# A nanobody against a PaaA-like domain from Rhizobium

The target is a Rhizobium protein containing a PaaA-like N-terminal domain, and the sequence used may be just one domain of it. Its binding site combines a short strand, the loops at either end, and the face of a nearby helix.

Target sequence: MHYFKPSLKRSHQVFVAGDGSIWIGKDSGKSKKIIQSPPPWVTGLVSKLDGEHTIPRILSELKSERYDLTKCDVQDFVSALAGCGLIEES

Starting nanobody, 120 residues: EVQLVESGGGLVQPGGSLRLSCTTSTSISIFVLMGWYRQAPGKQRELVASITSGGGTNYADSMKGRFTISRDNARNTVFLEMNNLTTEDTAVYYCNALRRLARYIGSDYWGQGTQVTVSS

In silico complex, binder last:
């Protein structure tokens, strides 16, 4: 359940729609995962899931961008993404 | 992989009726929402009708009273009954299904579409 430097699977592309939903999928797939109506900090979180940011650093950067969130919020969302098969196994 | 296959499209005269079917490769009980969208040439894809796993339905205003969405869990199929068709209903009709994976996260699936043409 814990991740040192979480990363989205590199086989997947990320698209952020104008309404704030986030679409994640493979180029050749007929289905996509969608993150719908998430808390406002989620787009920033997803952009930092590159295998180079620790969870404390992700939290610190999002708080500096004036989002209201906790370490548990970050951990829980990363765990949800992992449970949906979107996080690299490392 | 989940696949959605539409059928039942075709050519029909104004005032006529068609029934579209969307059959899934899995049980439809895994989807929280299924529906039909359509896209006419030069237009954006628009919602026609949707149905929840609990049977709740929603219709676009222009389809009220003419179209009926239903589901048959035993046959893994969602239907769209279309009555009193006009040339404005000419479009490719797409089946869509949404599976909830987590609180904010779902999986969205589309069929390849079936053509409906309303012409004299």
């Amino acid at each position: 359940m814990h991740y040192f430097k979480p990363s989205l699977k590199r086989s997947h592309q990320v698209f952020v729609a104008g309404d704030g939903s986030i679409w994640i999928g493979k180029d050749s797939g007929k289905s996509k995962k969608i993150i719908q109506s998430p808390p406002p900090w989620v787009t920033g979180l997803v952009s930092k899931l590159d295998g180079e940011h620790t969870i404390p650093r992700i939290l610190s950067e999002l708080k500096s961008e004036r989002y209201d969130l906790t370490k548990c919020d970050v951990q829980d969302f990363v765990s949800a993404l992992a449970g949906c098969g979107l996080i690299e196994e490392s | 992989e989940v696949q959605l296959v539409e059928s039942g499209g075709g050519l029909v005269q104004p005032g006529g009726s068609l029934r579209l079917s969307c059959t899934t490769s899995t049980s439809i009980s895994i989807f929280v929402l299924m529906g039909w969208y359509r896209q006419a040439p030069g237009k954006q894809r628009e919602l026609v009708a949707s149905i929840t796993s609990g049977g709740g339905t929603n219709y676009a205003d222009s389809m009220k009273g003419r179209f009926t969405i239903s589901r048959d869990n035993a046959r893994n199929t969602v239907f769209l009954e279309m009555n009193n068709l006009t040339t404005e209903d000419t479009a490719v009709y797409y089946c869509n299904a949404l599976r909830r994976l987590a609180r904010y996260i779902g999986s969205d699936y589309w069929g390849q579409g079936t053509q409906v043409t309303v012409s004299s």

All structures and outcomes here are computed, and none comes from an assay. Numbering is sequential along each chain and follows no antibody scheme.

The nanobody binds through its CDR3 loop. Its Tyr104, Gly106 and Asp108 make backbone hydrogen bonds with the target's Gln36, Ile34 and Lys32, respectively, like neighbouring strands in a sheet. The nanobody's Leu101, Tyr104 and Ile105 side chains reach the target's helix. Each candidate is built on the running best and compared with it.

## The helix face and the strand beside it

Incorporating threonine in place of Ile105 is predicted to reduce affinity. The isoleucine rests against the target's Ala80, Leu81 and Cys84, a nonpolar patch on the helix. The candidate has no reliable pose, but a smaller side chain carrying a hydroxyl presumably covers that patch less well.

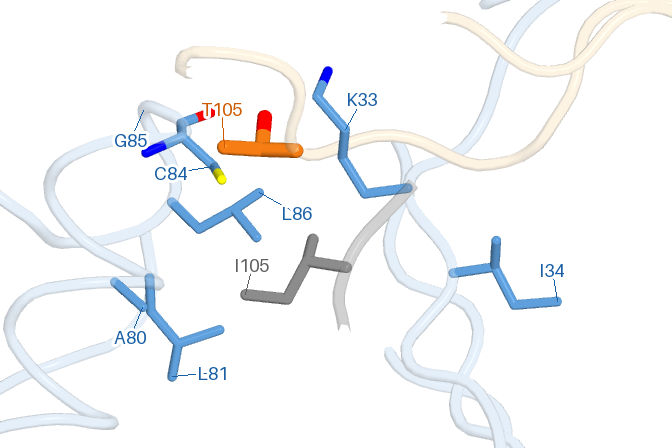
Threonine (orange) in place of Ile105 (gray), overlaid on the earlier pose, with the target's Ala80, Leu81 and Cys84 in blue. In every panel, a dashed line is a polar contact in that particular model; the text goes by what most predictions agree on, which may be fewer bonds.

Due to glutamine in place of Ser107, the modelled interaction is reinforced. Serine only leans on the target's Lys33. Glutamine keeps that contact and hydrogen-bonds to Ser31 and Lys33, probably because its amide reaches farther than serine's hydroxyl. The nanobody's Asp108 also gains contact with the target's Ile34. This candidate becomes the running best.

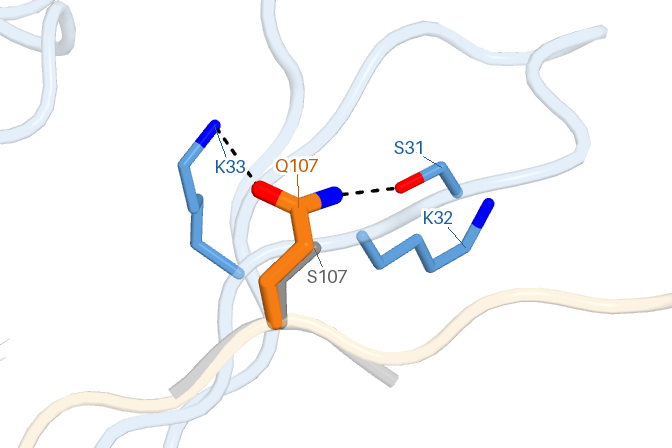
Glutamine in place of Ser107, beside the target's Ser31, Lys32 and Lys33.

Glutamate in place of Asp108, when placed in the running best, shifts predicted binding unfavorably. The aspartate lies against the target's Trp23 and Ile34, while its backbone bonds to Ser31 and Lys32. Glutamate keeps the charge and adds a methylene, and with no dependable pose, the contacts do not explain the loss.

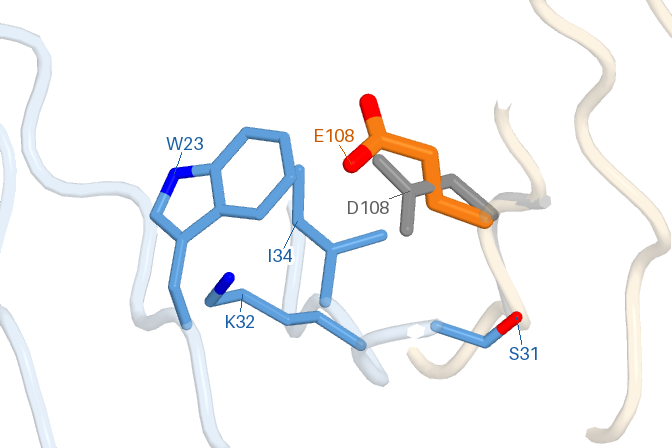
Glutamate in place of Asp108, with the target's Trp23, Ser31, Lys32 and Ile34.

Incorporating arginine in place of Ile105 is expected to reduce affinity sharply. The contacts with the target's Ala80, Leu81 and Cys84 give way to an uncertain placement. A long, charged side chain is likely a poor match for a patch that offers it no acidic partner.

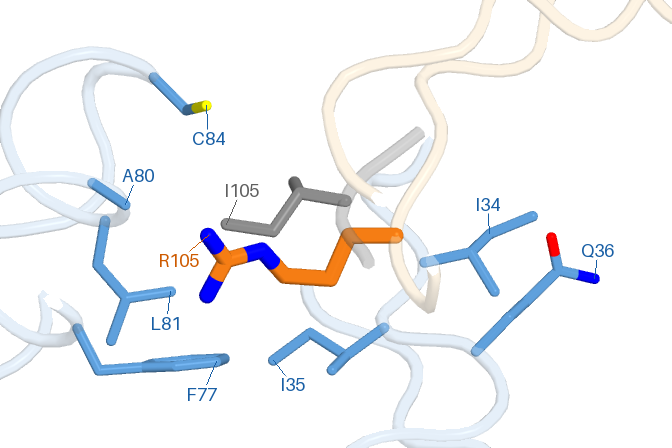
Arginine in place of Ile105, overlaid on the earlier pose near the target's Ala80, Leu81 and Cys84.

Due to arginine in place of Gln107, the computed interaction is badly undermined. Glutamine's hydrogen bonds to the target's Ser31 and Lys33 are at stake, and no convincing pose emerges. Arginine's side chain cannot accept a hydrogen bond, and it would bring positive charge to a stretch already rich in lysine.

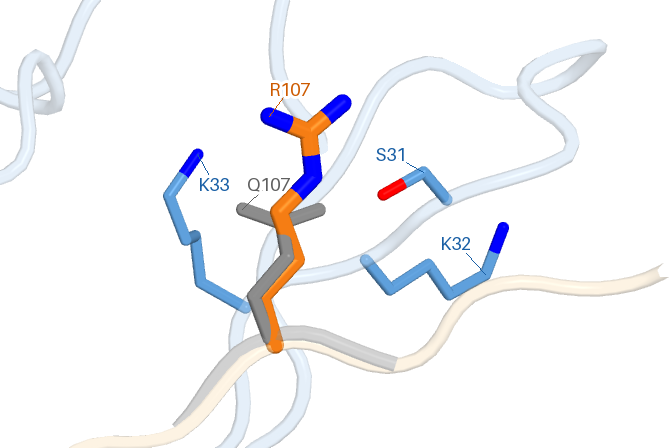
Arginine in place of Gln107, overlaid on the earlier pose beside the target's Ser31, Lys32 and Lys33.

## Along the length of CDR3

Arginine in place of Tyr104, isoleucine in place of Gly106 and leucine in place of Gln107, placed together in the running best, shift predicted binding very unfavorably. Tyr104 lies against the target's Ser37, Pro38, Pro39 and Phe77, Gly106 pairs with Ile34, and Gln107 supplies polar contacts. The pose becomes unreliable, and the blame cannot be divided among the edits.

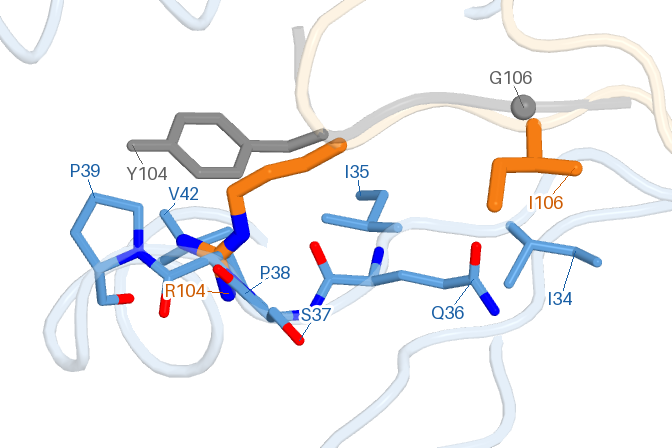
Arginine in place of Tyr104 and isoleucine in place of Gly106, overlaid on the earlier pose along the target's Ile34 to Pro39.

Incorporating glutamate in place of Arg99 is predicted to leave affinity about the same. Neither side chain makes steady contact with the target, which may be why reversing the charge matters so little. The hydrogen bond from the nanobody's Gln107 to the target's Ser31 disappears without evident cost. The edit is not kept.

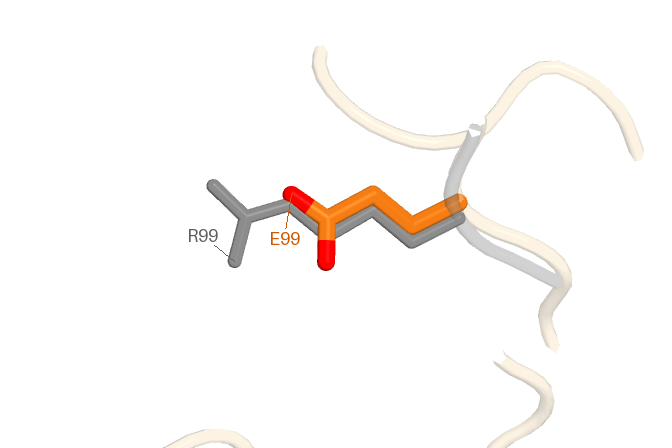
Glutamate in place of Arg99, with no target residue near enough to draw.

Due to glycine in place of Ile105, the modelled interaction is severely undermined. Nothing remains to cover the target's Ala80, Leu81 and Cys84, and the nanobody has no settled placement. Together with threonine and arginine, this suggests that the patch needs nonpolar bulk.

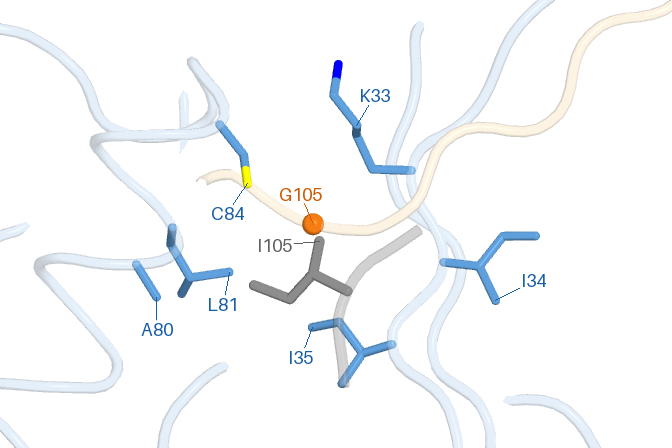
Glycine in place of Ile105, overlaid on the earlier pose facing the target's Ala80, Leu81 and Cys84.

Isoleucine in place of Leu98, proline in place of Leu101 and threonine in place of Gly106 together shift predicted binding strongly for the worse. Leu98 only grazes the target's Ile34 and Gln36, Leu101 sits against Lys33 and Cys84, and Gly106 pairs with Ile34. No trustworthy pose results. Proline could cost both packing and the loop's shape, though its effect is not isolated.

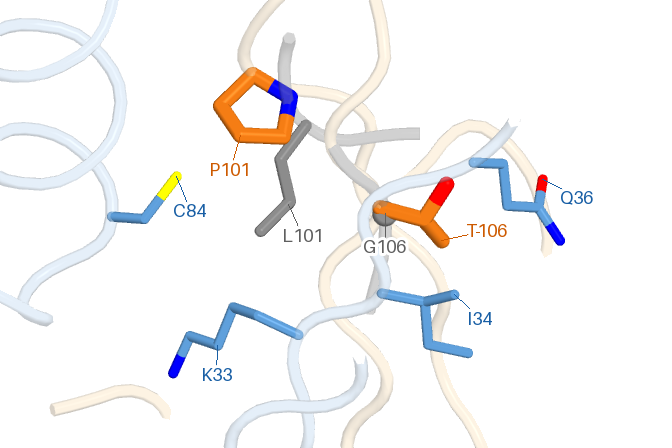
Proline in place of Leu101 and threonine in place of Gly106, with the target's Lys33, Ile34, Gln36 and Cys84.

Incorporating threonine in place of Gln107 is expected to reduce affinity greatly. The pose is doubtful, but threonine, like the original serine, is probably too short to reproduce glutamine's bonds to the target's Ser31 and Lys33. Polarity alone does not seem sufficient.

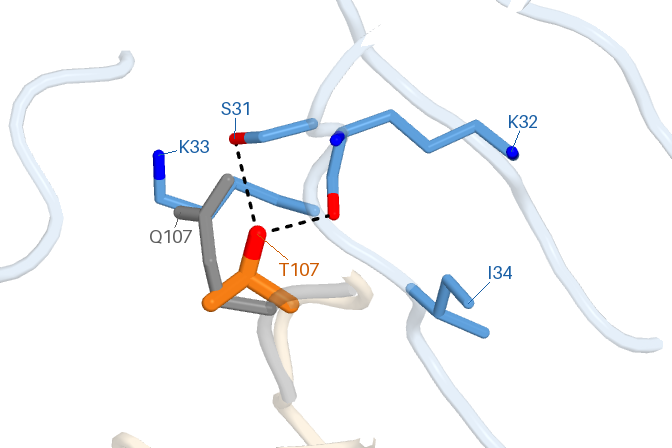
Threonine in place of Gln107, beside the target's Ser31 to Ile34.

Due to proline in place of Ala102, the computed interaction is heavily undermined, and the placement becomes uncertain. Alanine only brushes the target's Cys84, so lost contact hardly explains this. Proline restricts the backbone and removes its amide hydrogen, which may distort the loop.

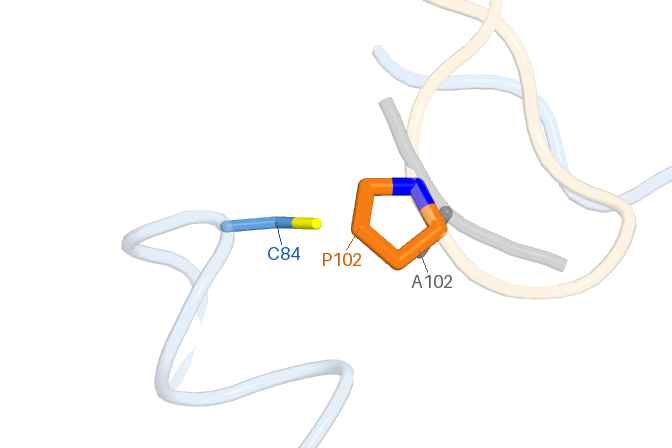
Proline in place of Ala102, overlaid on the earlier pose near the target's Cys84.

Serine in place of Ala102, proline in place of Gln107 and aspartate in place of Tyr109, placed together in the running best, shift predicted binding unfavorably. The edits affect a glancing contact with the target's Cys84, the glutamine's hydrogen bonds and the tyrosine's packing on Ser31. Proline suits a paired strand poorly, but without a credible pose or separate edits, that remains a guess.

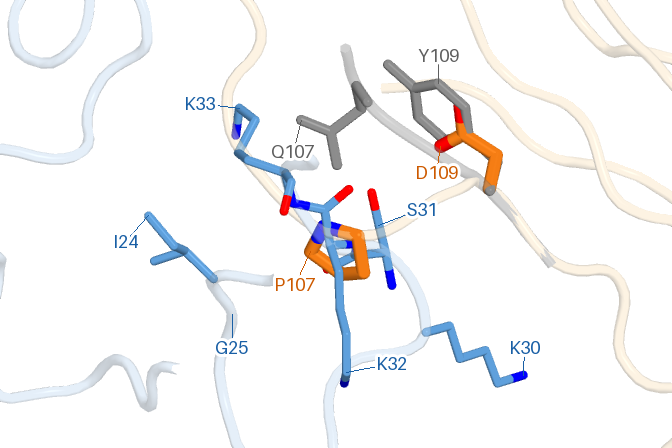
Proline in place of Gln107 and aspartate in place of Tyr109, overlaid on the earlier pose near the target's Lys30 to Lys33.

Incorporating aspartate in place of Tyr104 is predicted to reduce affinity. The tyrosine spreads over the target's Ser37, Pro38, Pro39 and Phe77, and aromatic rings generally pack well against proline. The candidate lacks a firm pose, plausibly because a small carboxylate cannot replace that broad surface.

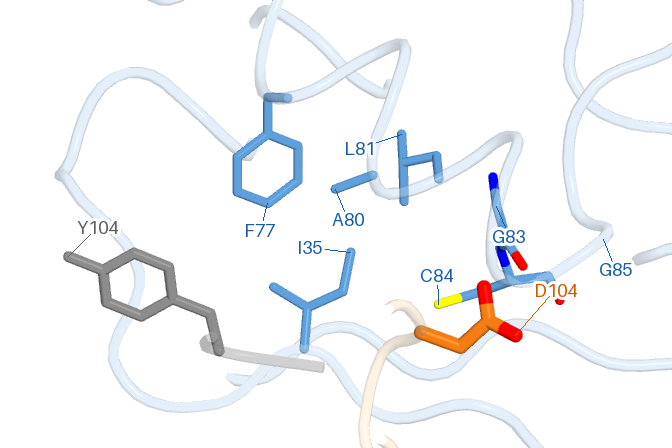
Aspartate in place of Tyr104, overlaid on the earlier pose near the target's Ile35, Phe77, Ala80 and Leu81.

## The backbone pairing around Ile34

Due to alanine in place of Gly106, the modelled interaction is greatly reinforced. The backbone bond to the target's Ile34 persists, and the nanobody's Asp108 gains a salt bridge with the target's Lys32. Alanine adds no contact of its own, so the likely explanation is that it is less flexible than glycine and steadies the paired strand. This becomes the running best.

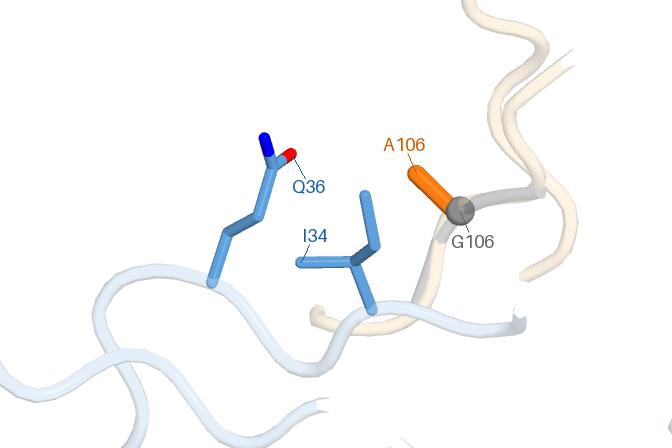
Alanine in place of Gly106, beside the target's Ile34 and Gln36.

Arginine in place of Ser29, leucine in place of Ala106 and glutamate in place of Asp108, placed together in the running best, shift predicted binding favorably. Position 29, in the nanobody's CDR1, has no steady target contact before or after. Leucine keeps the backbone bond to the target's Ile34 and adds packing on Gln36. Glutamate retains the backbone pairing and salt bridge with Lys32 and the packing on Lys32 and Ile34, while giving up aspartate's other hydrogen bonds to Ser31 and Lys32.

The leucine is a plausible source of the gain, but no edit is isolated. Glutamate alone fared worse when position 106 was glycine, so it may depend on its neighbour or simply be a cost that is outweighed. All three edits are carried forward.

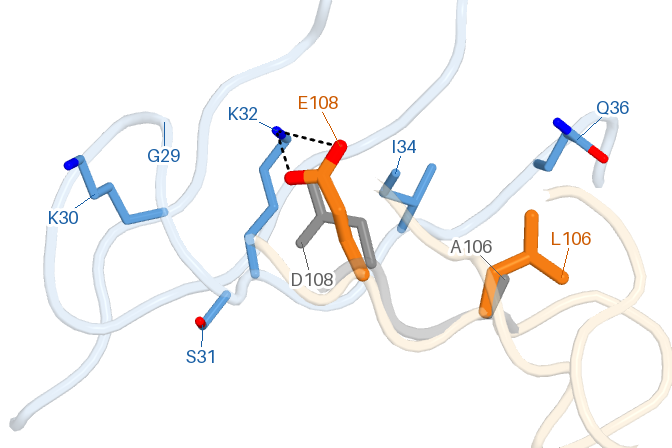
Leucine in place of Ala106 and glutamate in place of Asp108, with the target's Lys32, Ile34 and Gln36.

Incorporating arginine in place of Tyr104, phenylalanine in place of Ile105 and isoleucine in place of Leu106 is predicted to reduce affinity sharply. The nanobody moves to a different part of the target. Arg104 now lies against Arg10 and Gln13 and bonds to the backbone of His12 and Val14. Phe105 meets Val14, Val16, Thr43, Val46 and Ser47, while Ile106 pairs with Val14 and Val16 and touches Phe15. These contacts apparently do not compensate for leaving the original strand and helix, and no single edit can be blamed.

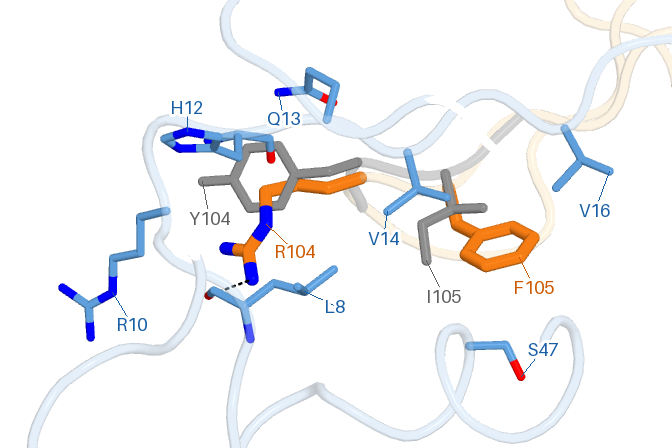
Arginine in place of Tyr104 and phenylalanine in place of Ile105, with the old binder overlaid on the new pose near the target's Arg10, Gln13, Val14 and Val16.

## The interface as a whole

The best design overall carries Arg29, Leu106, Gln107 and Glu108. It is predicted to bind far better than the starting nanobody, and its interface is modelled with confidence.

Final sequence: EVQLVESGGGLVQPGGSLRLSCTTSTSIRIFVLMGWYRQAPGKQRELVASITSGGGTNYADSMKGRFTISRDNARNTVFLEMNNLTTEDTAVYYCNALRRLARYILQEYWGQGTQVTVSS

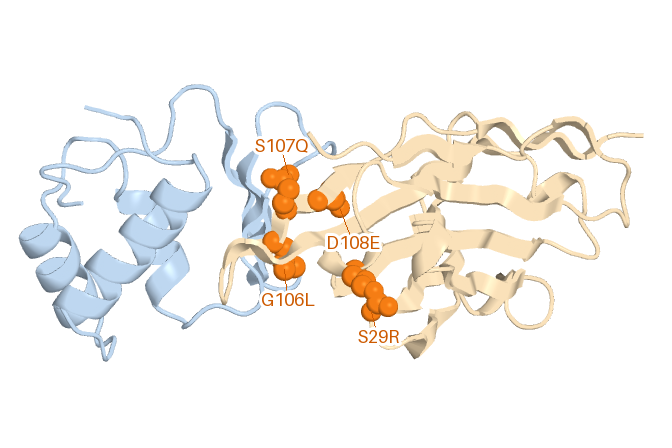
The final complex, with the target pale blue, the nanobody pale orange and the side chains that differ from the start as orange spheres.

The predictions favor a CDR3 that pairs its backbone with the target's Lys32, Ile34 and Gln36 while covering the adjacent helix. On the nanobody, that means isoleucine's nonpolar bulk at 105 for the target's Ala80, Leu81 and Cys84, and an aromatic ring at 104 for its prolines and Phe77. Leu101 adds packing on Lys33 and Cys84, and the framework's Trp110 rests on Lys30.

Along the strand, the predictions favor alanine over glycine at 106, with leucine also fitting in the final combination. Position 107 suits a long, neutral amide, which in the final design bonds to the target's Lys33 and the backbone of Lys32. An acidic side chain at 108 pairs with Lys32, with no clear case for glutamate over aspartate.

The predictions argue against small or charged residues at 105, aspartate at 104, arginine or threonine at 107, and proline at 102. Isoleucine and threonine at 106 appear only in poorer combinations, so they merit caution without having been judged alone.